# Edits to a minibinder against a tetratricopeptide repeat protein

The target is a tetratricopeptide repeat-containing protein from Oceanospirillaceae.

Target sequence: MFSGLLKNLCFGISKTAILLPFFAAPALADVSWSEPDDNIVVARWSKEELKPLPQTHAQRMDEIKKHFEHADKPGESWRYDRIYVLMDGLESEGGAVSDVPADELTYYRARLLQHRHEFARAASLLQKIDSDSAYYGSARLMMAQVYGEQNQQKAAREACLSLVLEQTDLAAVCSIALQATAGPAGHGILTALLERLSDDDSPQGRSLSAWALYQKSKSYLNEGKYAEVEALYQQWSVDARLSVADLVHRSEALLRNKQPEKVMALLQDYGSANYPDDAIIVQLARAEQQSGSTELYWRDYAEERISQRIKRRDQSYSELISLYFSTVGKNAESRNLSWLSQVNNAHRHQFIAVQGDIL

Starting binder sequence: GPLTPDEKEFYSELIEIGDGFPPNSEKARKVLRVLVAEVKYFHPPADIKRRIRRLSRRHPGVPEAAELLRILFGE

This is the structural model for those sequences.
Amino acid sequence: MFSGLLKNLCFGISKTAILLPFFAAPALADVSWSEPDDNIVVARWSKEELKPLPQTHAQRMDEIKKHFEHADKPGESWRYDRIYVLMDGLESEGGAVSDVPADELTYYRARLLQHRHEFARAASLLQKIDSDSAYYGSARLMMAQVYGEQNQQKAAREACLSLVLEQTDLAAVCSIALQATAGPAGHGILTALLERLSDDDSPQGRSLSAWALYQKSKSYLNEGKYAEVEALYQQWSVDARLSVADLVHRSEALLRNKQPEKVMALLQDYGSANYPDDAIIVQLARAEQQSGSTELYWRDYAEERISQRIKRRDQSYSELISLYFSTVGKNAESRNLSWLSQVNNAHRHQFIAVQGDIL
Amino acid sequence: GPLTPDEKEFYSELIEIGDGFPPNSEKARKVLRVLVAEVKYFHPPADIKRRIRRLSRRHPGVPEAAELLRILFGE
């Protein structure tokens, strides 16, 4: 069950199933949601999104939980759109939902806000989860991540420290995870995690190893070590179902290393699937451009998808939208909406524009 | 490389929490367990090492205290 590293850090984590799945890497930035007009609501890319909502709030919450388990995989990004609709319905029905535990609703609402990069709102909700809740440990881990994403290191540390007395092994995992991403000192622990977890088939082991892989690739990208990113994924992606975020990182390293043909080989089948991921389509468009192709197939596809996300005012795609217009969409300046420019300036995180931080 | 200011603050805050507990108490042991995990992967600077030594020596019956002294000082 546990690798040597996990056993050394986290004695007695037999109930970590509720704690580790939320370490899945965020893929995309958010745009502040506003009330959509009717034209935005009817745009559909997956017939799964069109299914009727479950009749009970408990059934809607169960569906939300199941979607969170899969949404990070290629071809599954539509699940975030479905989660948003399910959660919006729960909220619009008066807020107080008697057949869903309040702390459970609060936790999953915060998890959706984290995915949407509404970090301050996510943290505010997580603070409301009391220390006697079954979600307390998971909430404090998410608070540490959310505060870390905002460069609020003191608040992130405090979230981890709050676990020391009652969930001591989780506090250790929290602090190691927070510090493993702080700089080059964390590379050793990320490598050790990957090595120790390579044959751990438990859900907790797979979740932590996926998190460590994502964090190590992000660190290499920020350091300009593009060959190291490719080597990392070659070693750790044996038959692995890489997340969308990992495929974006791997393809980004290939693009920065001027290898667009390898991006095509990596991503073309994912982009051609029934429900392709918008981030993968944009990476294919960038590879197409870098190849000097006169065919604009992926660029036109990316523009269609980006236009729909803009019409929906989907904050979770604001960084991807900015990337599109700064790279393959430069000549579409007439589509650079004043609203999006203002949101990006106010809530700005740089996605992949240059060597530097990547979300 | 050296610890960032935030990493030093984590050690300091954790040590201060541990200093507030009676010798050999279960709460002190929990703090020492987190410190054991930290020092296996992050090398504290000399001033933090001295504070960890002082804390560890207050808890001679706690296995985690002995482990910290072994890892950091070869004791």

All structures and binding outcomes here are computed predictions, not measurements.

## 1. Binder position 33

The first mutant has lysine in place of Arg33. The template, meaning the best design so far, is the starting binder, which cannot be placed reliably on the target, so Arg33's contacts are unknown. Does the edit make the predicted association less stable?

No, stability is about the same. Exchanging one positive side chain for another leaves the placement just as uncertain, and Arg33 stays.

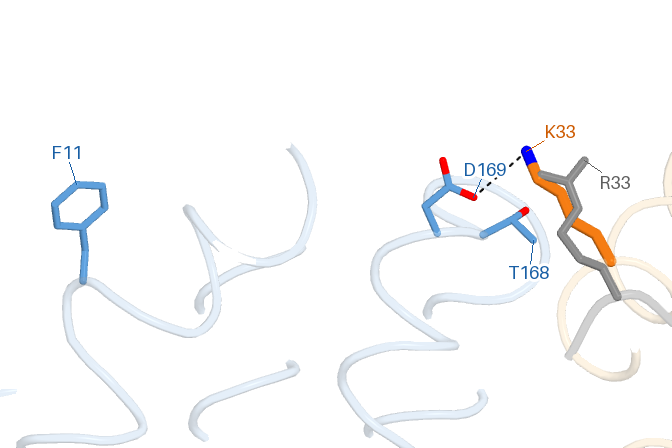
Lysine (orange) in place of Arg33 (gray), with target Phe11, Thr168 and Asp169 (blue). Here and below, any dashes link polar atoms that lie close in one sampled model; the description keeps to bonds found in a majority of the models.

## 2. Binder position 6

This mutant has glutamate in place of Asp6, whose partners are likewise unknown. Should it be considered a downgrade from the template?

No, it is predicted to be a lateral move. Glu6 rests against target Gln153, but the longer acid brings no evident benefit and is not kept.

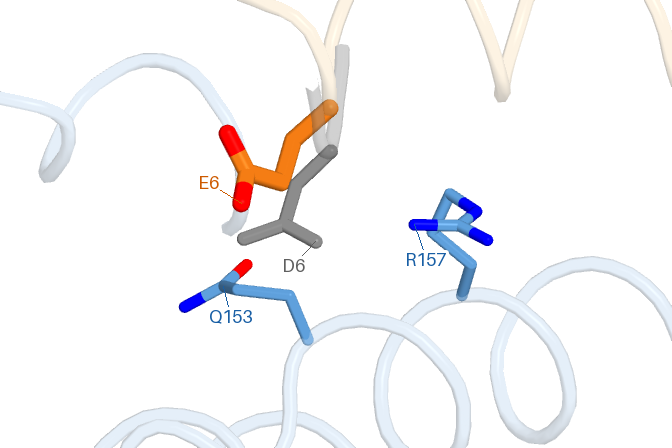
Glutamate in place of Asp6, with target Gln153 and Arg157.

## 3. Binder position 37

Ala37 also has no dependable contacts. Should a mutant with glutamate in place of Ala37 bind worse than the template?

No, it is expected to bind about as well. Glu37 touches target Ala172 and forms a salt bridge with target Arg196. The cost of stripping water from both charges may offset their attraction. Ala37 stays.

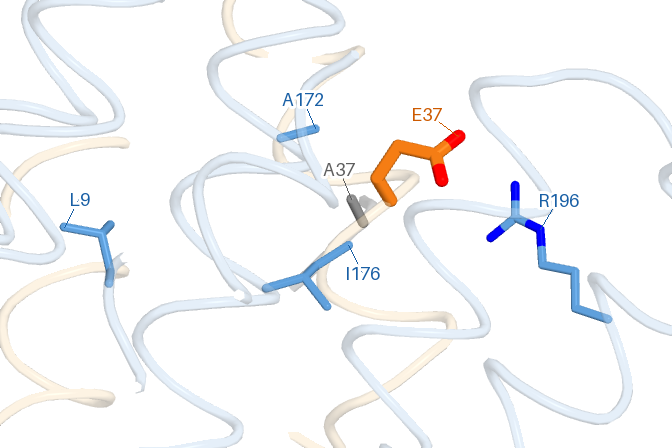
Glutamate in place of Ala37, with target Ala172, Ile176 and Arg196.

## 4. Binder position 7

The edit is glutamine in place of Glu7, another residue with unresolved surroundings. Does it make the association less stable?

No, the modelled association becomes far more stable, and this mutant becomes the template. Gln7 lies against target Gln179 and hydrogen-bonds to its backbone. Glutamine is about the size of glutamate, but it is neutral and can donate a hydrogen bond, which probably suits this backbone site better.

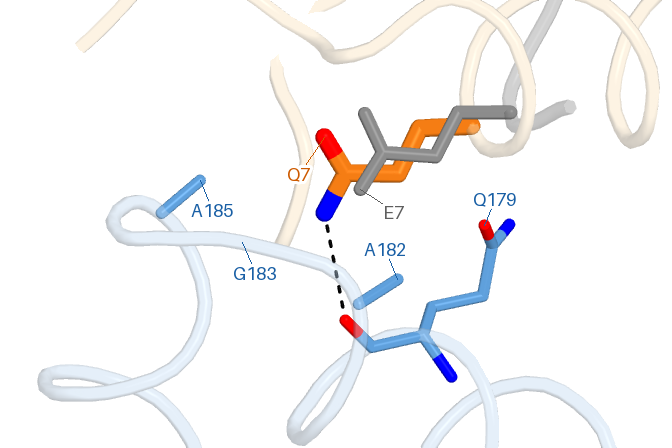
Glutamine in place of Glu7, with target Gln179, Ala182 and Ala185.

## 5. Binder position 10

Phe10 contacts target Arg157, Cys160, Leu161, Ser175 and Gln179. Is the mutant with histidine in place of Phe10 a downgrade?

No, it is a large predicted upgrade and is carried forward. His10 keeps all those neighbours except Cys160 and adds a hydrogen bond to Gln179. A smaller, polar ring plausibly fits this partly polar patch better. The gain comes even though binder Asp6 loses a salt bridge to target Arg157, and binder Glu38 loses hydrogen bonds to target Ser175 and Gln179.

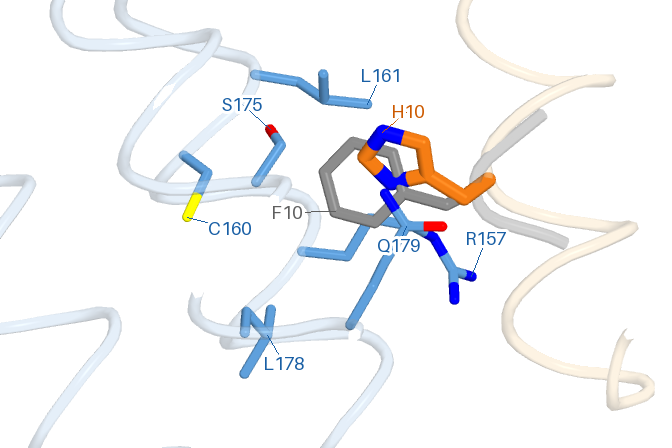
Histidine in place of Phe10, with target Arg157, Leu161, Ser175 and Gln179.

## 6. Binder position 14

Leu14 leans on target Leu161. With isoleucine in place of Leu14, should the mutant bind worse?

No, predicted binding is about the same, so Leu14 stays. Ile14 meets the same target leucine, and binder His10 shifts its hydrogen bond from target Gln179 to Ser175. Two aliphatic side chains of equal size seem to do the same job here.

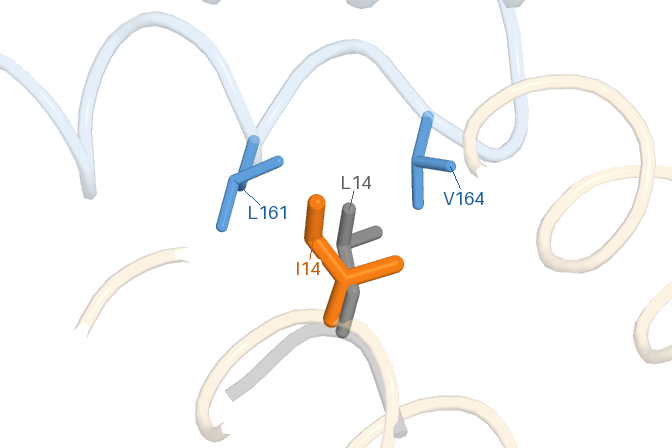
Isoleucine in place of Leu14, with target Leu161 and Val164.

## 7. Binder position 14

Now the edit is phenylalanine in place of Leu14, at the same contact with target Leu161. Does it destabilize the complex?

Yes, the computed association is less stable, and the edit is dropped. Phe14 reaches target Val164 as well as Leu161, but binder His10 loses its contact with target Leu161 and its hydrogen bond to target Gln179. The bulkier ring may crowd the histidine, which lies one helical turn away.

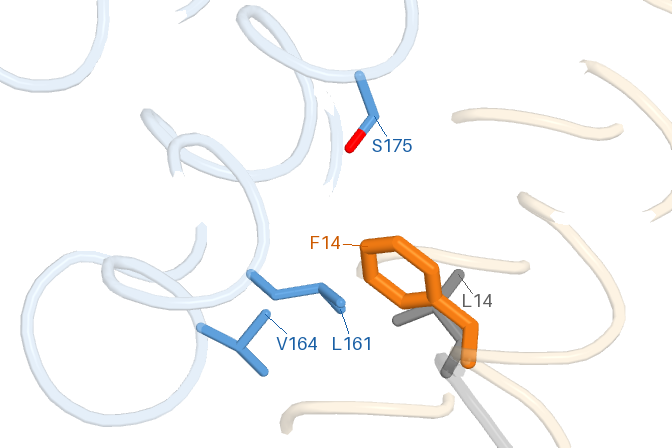
Phenylalanine in place of Leu14, with target Leu161, Val164 and Ser175.

## 8. Binder position 30

Lys30, in the binder's second helix, lies along target Leu165 and Thr168 and hydrogen-bonds to the Leu165 backbone. Would glutamine in place of Lys30 be a step down?

Yes, it is a predicted downgrade, so Lys30 stays. Gln30 touches both target residues but trades the backbone bond for one to Thr168. The shorter, neutral side chain is probably less able to engage the backbone carbonyl.

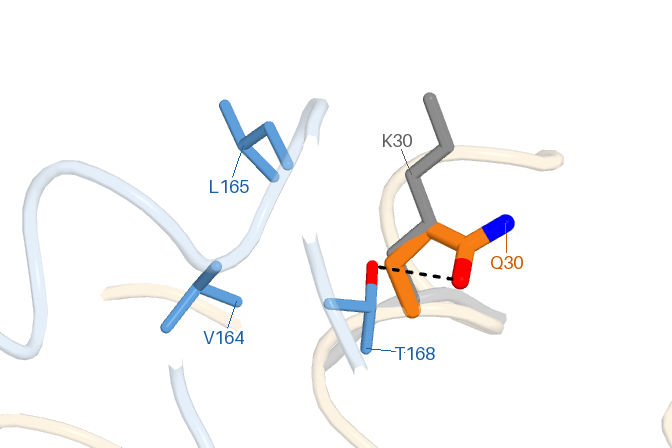
Glutamine in place of Lys30, with target Val164, Leu165 and Thr168.

## 9. Binder position 6

In the current template, Asp6 touches target Gln153. Should glutamate in place of Asp6 give worse binding in this setting?

No, binding is expected to be about the same. Glu6 keeps that contact and gains a salt bridge with target Arg157. The added ion pair seems to be worth little, and the template is unchanged.

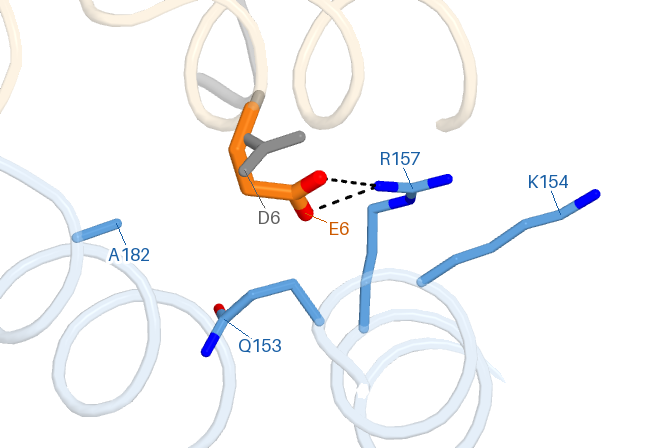
Glutamate in place of Asp6, with target Gln153, Lys154 and Arg157.

## 10. Binder position 38

Glu38, in the second helix, sits against target Ile176. Does methionine in place of Glu38 make the association less stable?

No, it is predicted to become far more stable, and this mutant is the new template. Met38 settles against target Ser175. Binder Asp6 gains a salt bridge to target Arg157 and a hydrogen bond to target Gln179, while binder Gln7 bonds to the backbone of target Ala185. A likely explanation is that replacing an unpaired charge with a flexible, nonpolar chain lets the whole interface seat better.

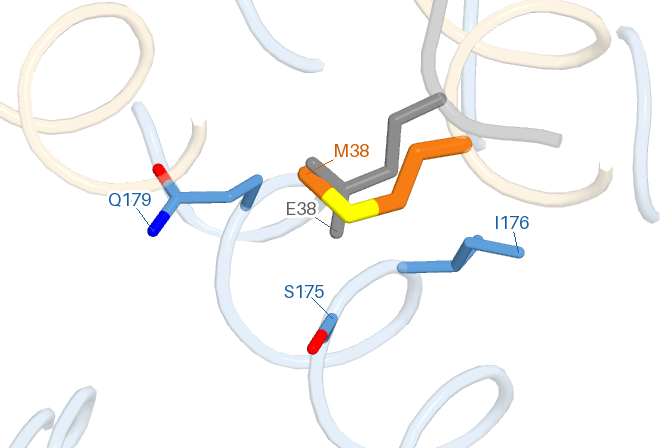
Methionine in place of Glu38, with target Ser175, Ile176 and Gln179.

## 11. Binder position 10

His10 now touches target Arg157, Ser175 and Gln179, hydrogen-bonding to the last two. Should phenylalanine in place of His10 count as a downgrade?

Yes, the prediction is a downgrade, and His10 stays. Phe10 additionally reaches target Cys160, Leu161 and Leu178, but its ring makes neither hydrogen bond. Binder Asp6 and Gln7 also lose their respective bonds to target Gln179 and Ala185. Broader packing apparently does not repay the lost polar contacts.

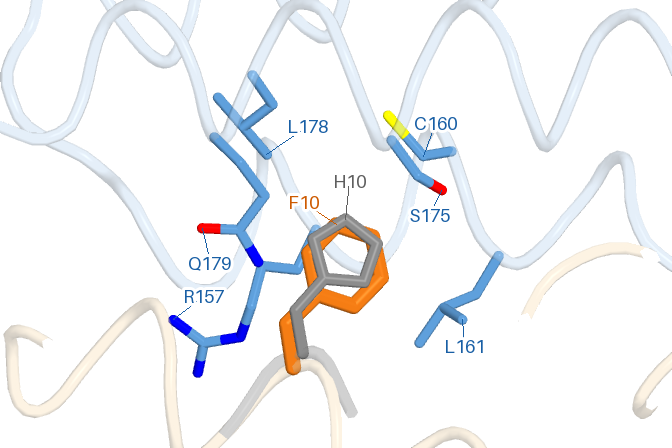
Phenylalanine in place of His10, with target Cys160, Ser175, Leu178 and Gln179.

## 12. Binder position 10

This mutant has tyrosine in place of His10, the hydrogen-bonding partner of target Ser175 and Gln179. Should it bind worse than the template?

Yes, it is expected to bind worse and is set aside. Tyr10 bonds to Ser175 alone and adds contacts with target Cys160 and Leu161, while binder Asp6 and Gln7 lose the same bonds as with phenylalanine. A hydroxyl does not rescue the larger ring, suggesting that histidine's size and geometry matter along with its polarity.

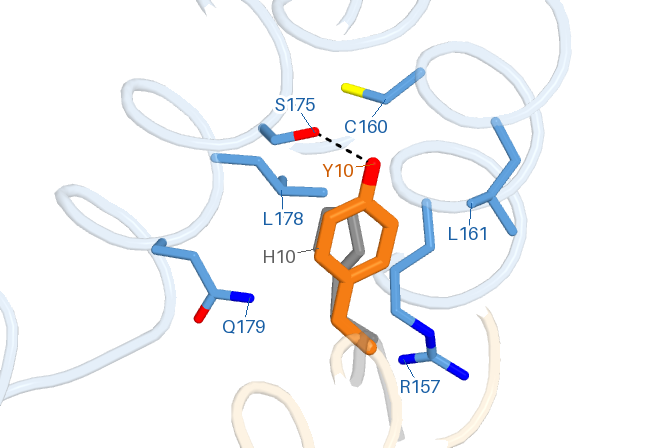
Tyrosine in place of His10, with target Cys160, Leu161, Ser175 and Gln179.

## 13. Binder position 27

Lys27, early in the second helix, contacts target Leu165. Does glutamate in place of Lys27 weaken the association?

No, modelled stability is about the same, and Lys27 stays. Glu27 still meets Leu165. The contact probably uses the side chain's hydrocarbon portion, making the sign of its charge unimportant.

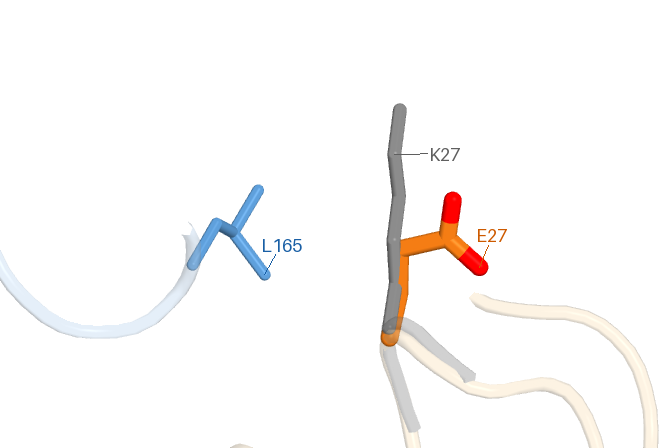
Glutamate in place of Lys27, with target Leu165.

## 14. Binder position 30

Lys30 still touches target Leu165 and Thr168 and bonds to the Leu165 backbone. Is arginine in place of Lys30 a downgrade?

No, it is predicted to be essentially a lateral move, and the template stands. Arg30 preserves both contacts and the backbone bond. Together with the glutamine mutant, this suggests a preference for a long, positively charged donor.

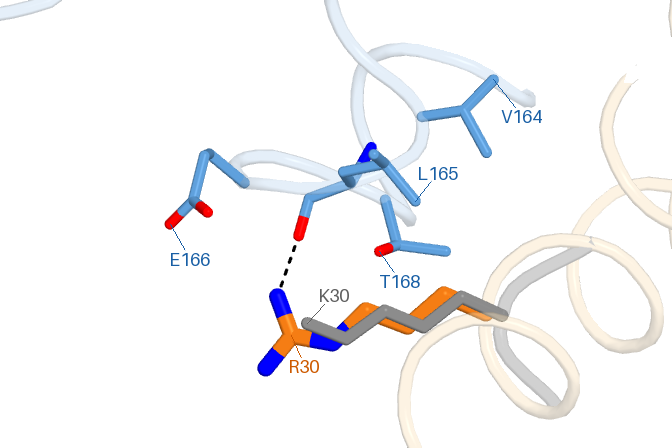
Arginine in place of Lys30, with target Leu165, Glu166 and Thr168.

## 15. Binder position 6

Asp6 now touches target Gln153, forms a salt bridge with target Arg157 and hydrogen-bonds to target Gln179. Should the mutant with serine in place of Asp6 bind worse?

No, its predicted binding is about the same. Ser6 hydrogen-bonds to all three residues, so a neutral polar group can apparently stand in for the charge. Asp6 is retained.

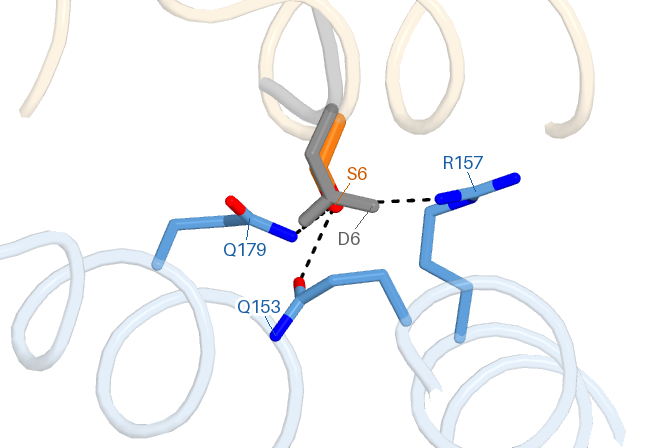
Serine in place of Asp6, with target Gln153, Arg157 and Gln179.

## 16. Binder position 40

Lys40 hydrogen-bonds through its own backbone to target Arg196. Does glycine in place of Lys40 make the association less stable?

No, computed stability is about the same. Gly40 makes the same backbone bond, which likely explains why the side chain is dispensable. The edit is not carried forward.

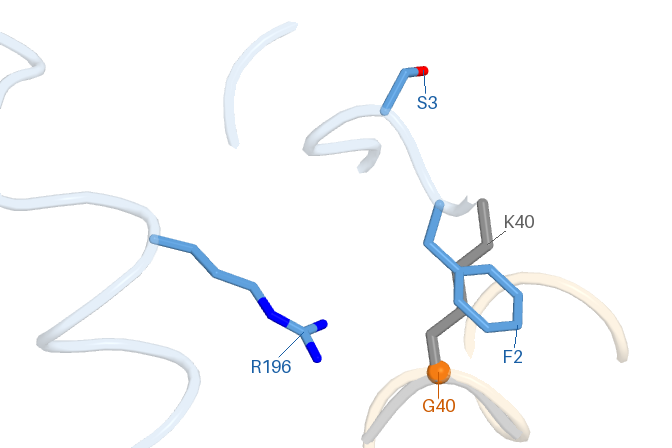
Glycine in place of Lys40, with target Phe2, Ser3 and Arg196.

## What this target wants from a binder

The best design is mutant 10, with glutamine in place of Glu7, histidine in place of Phe10 and methionine in place of Glu38. Its interface is modelled with confidence, and it is predicted to bind far better than the starting binder.

Final sequence: GPLTPDQKEHYSELIEIGDGFPPNSEKARKVLRVLVAMVKYFHPPADIKRRIRRLSRRHPGVPEAAELLRILFGE

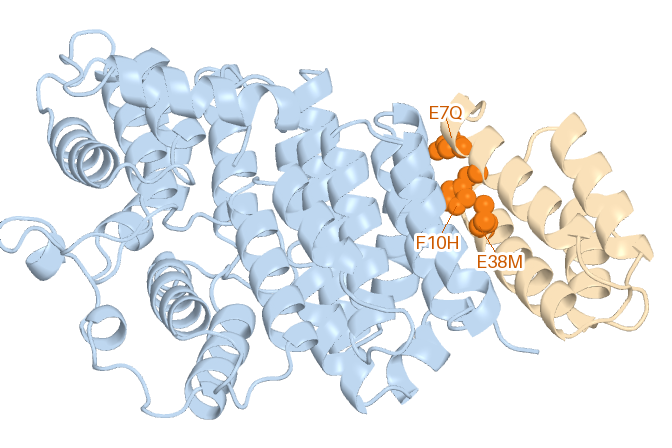
The final complex, with the target pale blue, the binder pale orange and the side chains that differ from the start as orange spheres.

The predictions favor uncharged binder side chains around target Ser175 and Gln179: an amide at position 7 to bond with the target backbone, a compact polar histidine at 10, and a flexible nonpolar methionine at 38. They also favor a medium-sized aliphatic residue at binder position 14, against target Leu161, and lysine or arginine at 30, reaching the backbone of target Leu165.

Binder Glu13 and Arg33 form salt bridges with target Arg157 and Asp169 respectively, and binder Tyr41 and Phe42 cover the area around target Ile189, though these mutants do not establish what those contacts are worth. Binder positions 6, 27 and 40 tolerate the edits tried.

The predictions disfavor glutamate at binder positions 7 and 38, phenylalanine or tyrosine at 10, phenylalanine at 14 and glutamine at 30. An extra salt bridge or broader packing does not by itself ensure better predicted binding.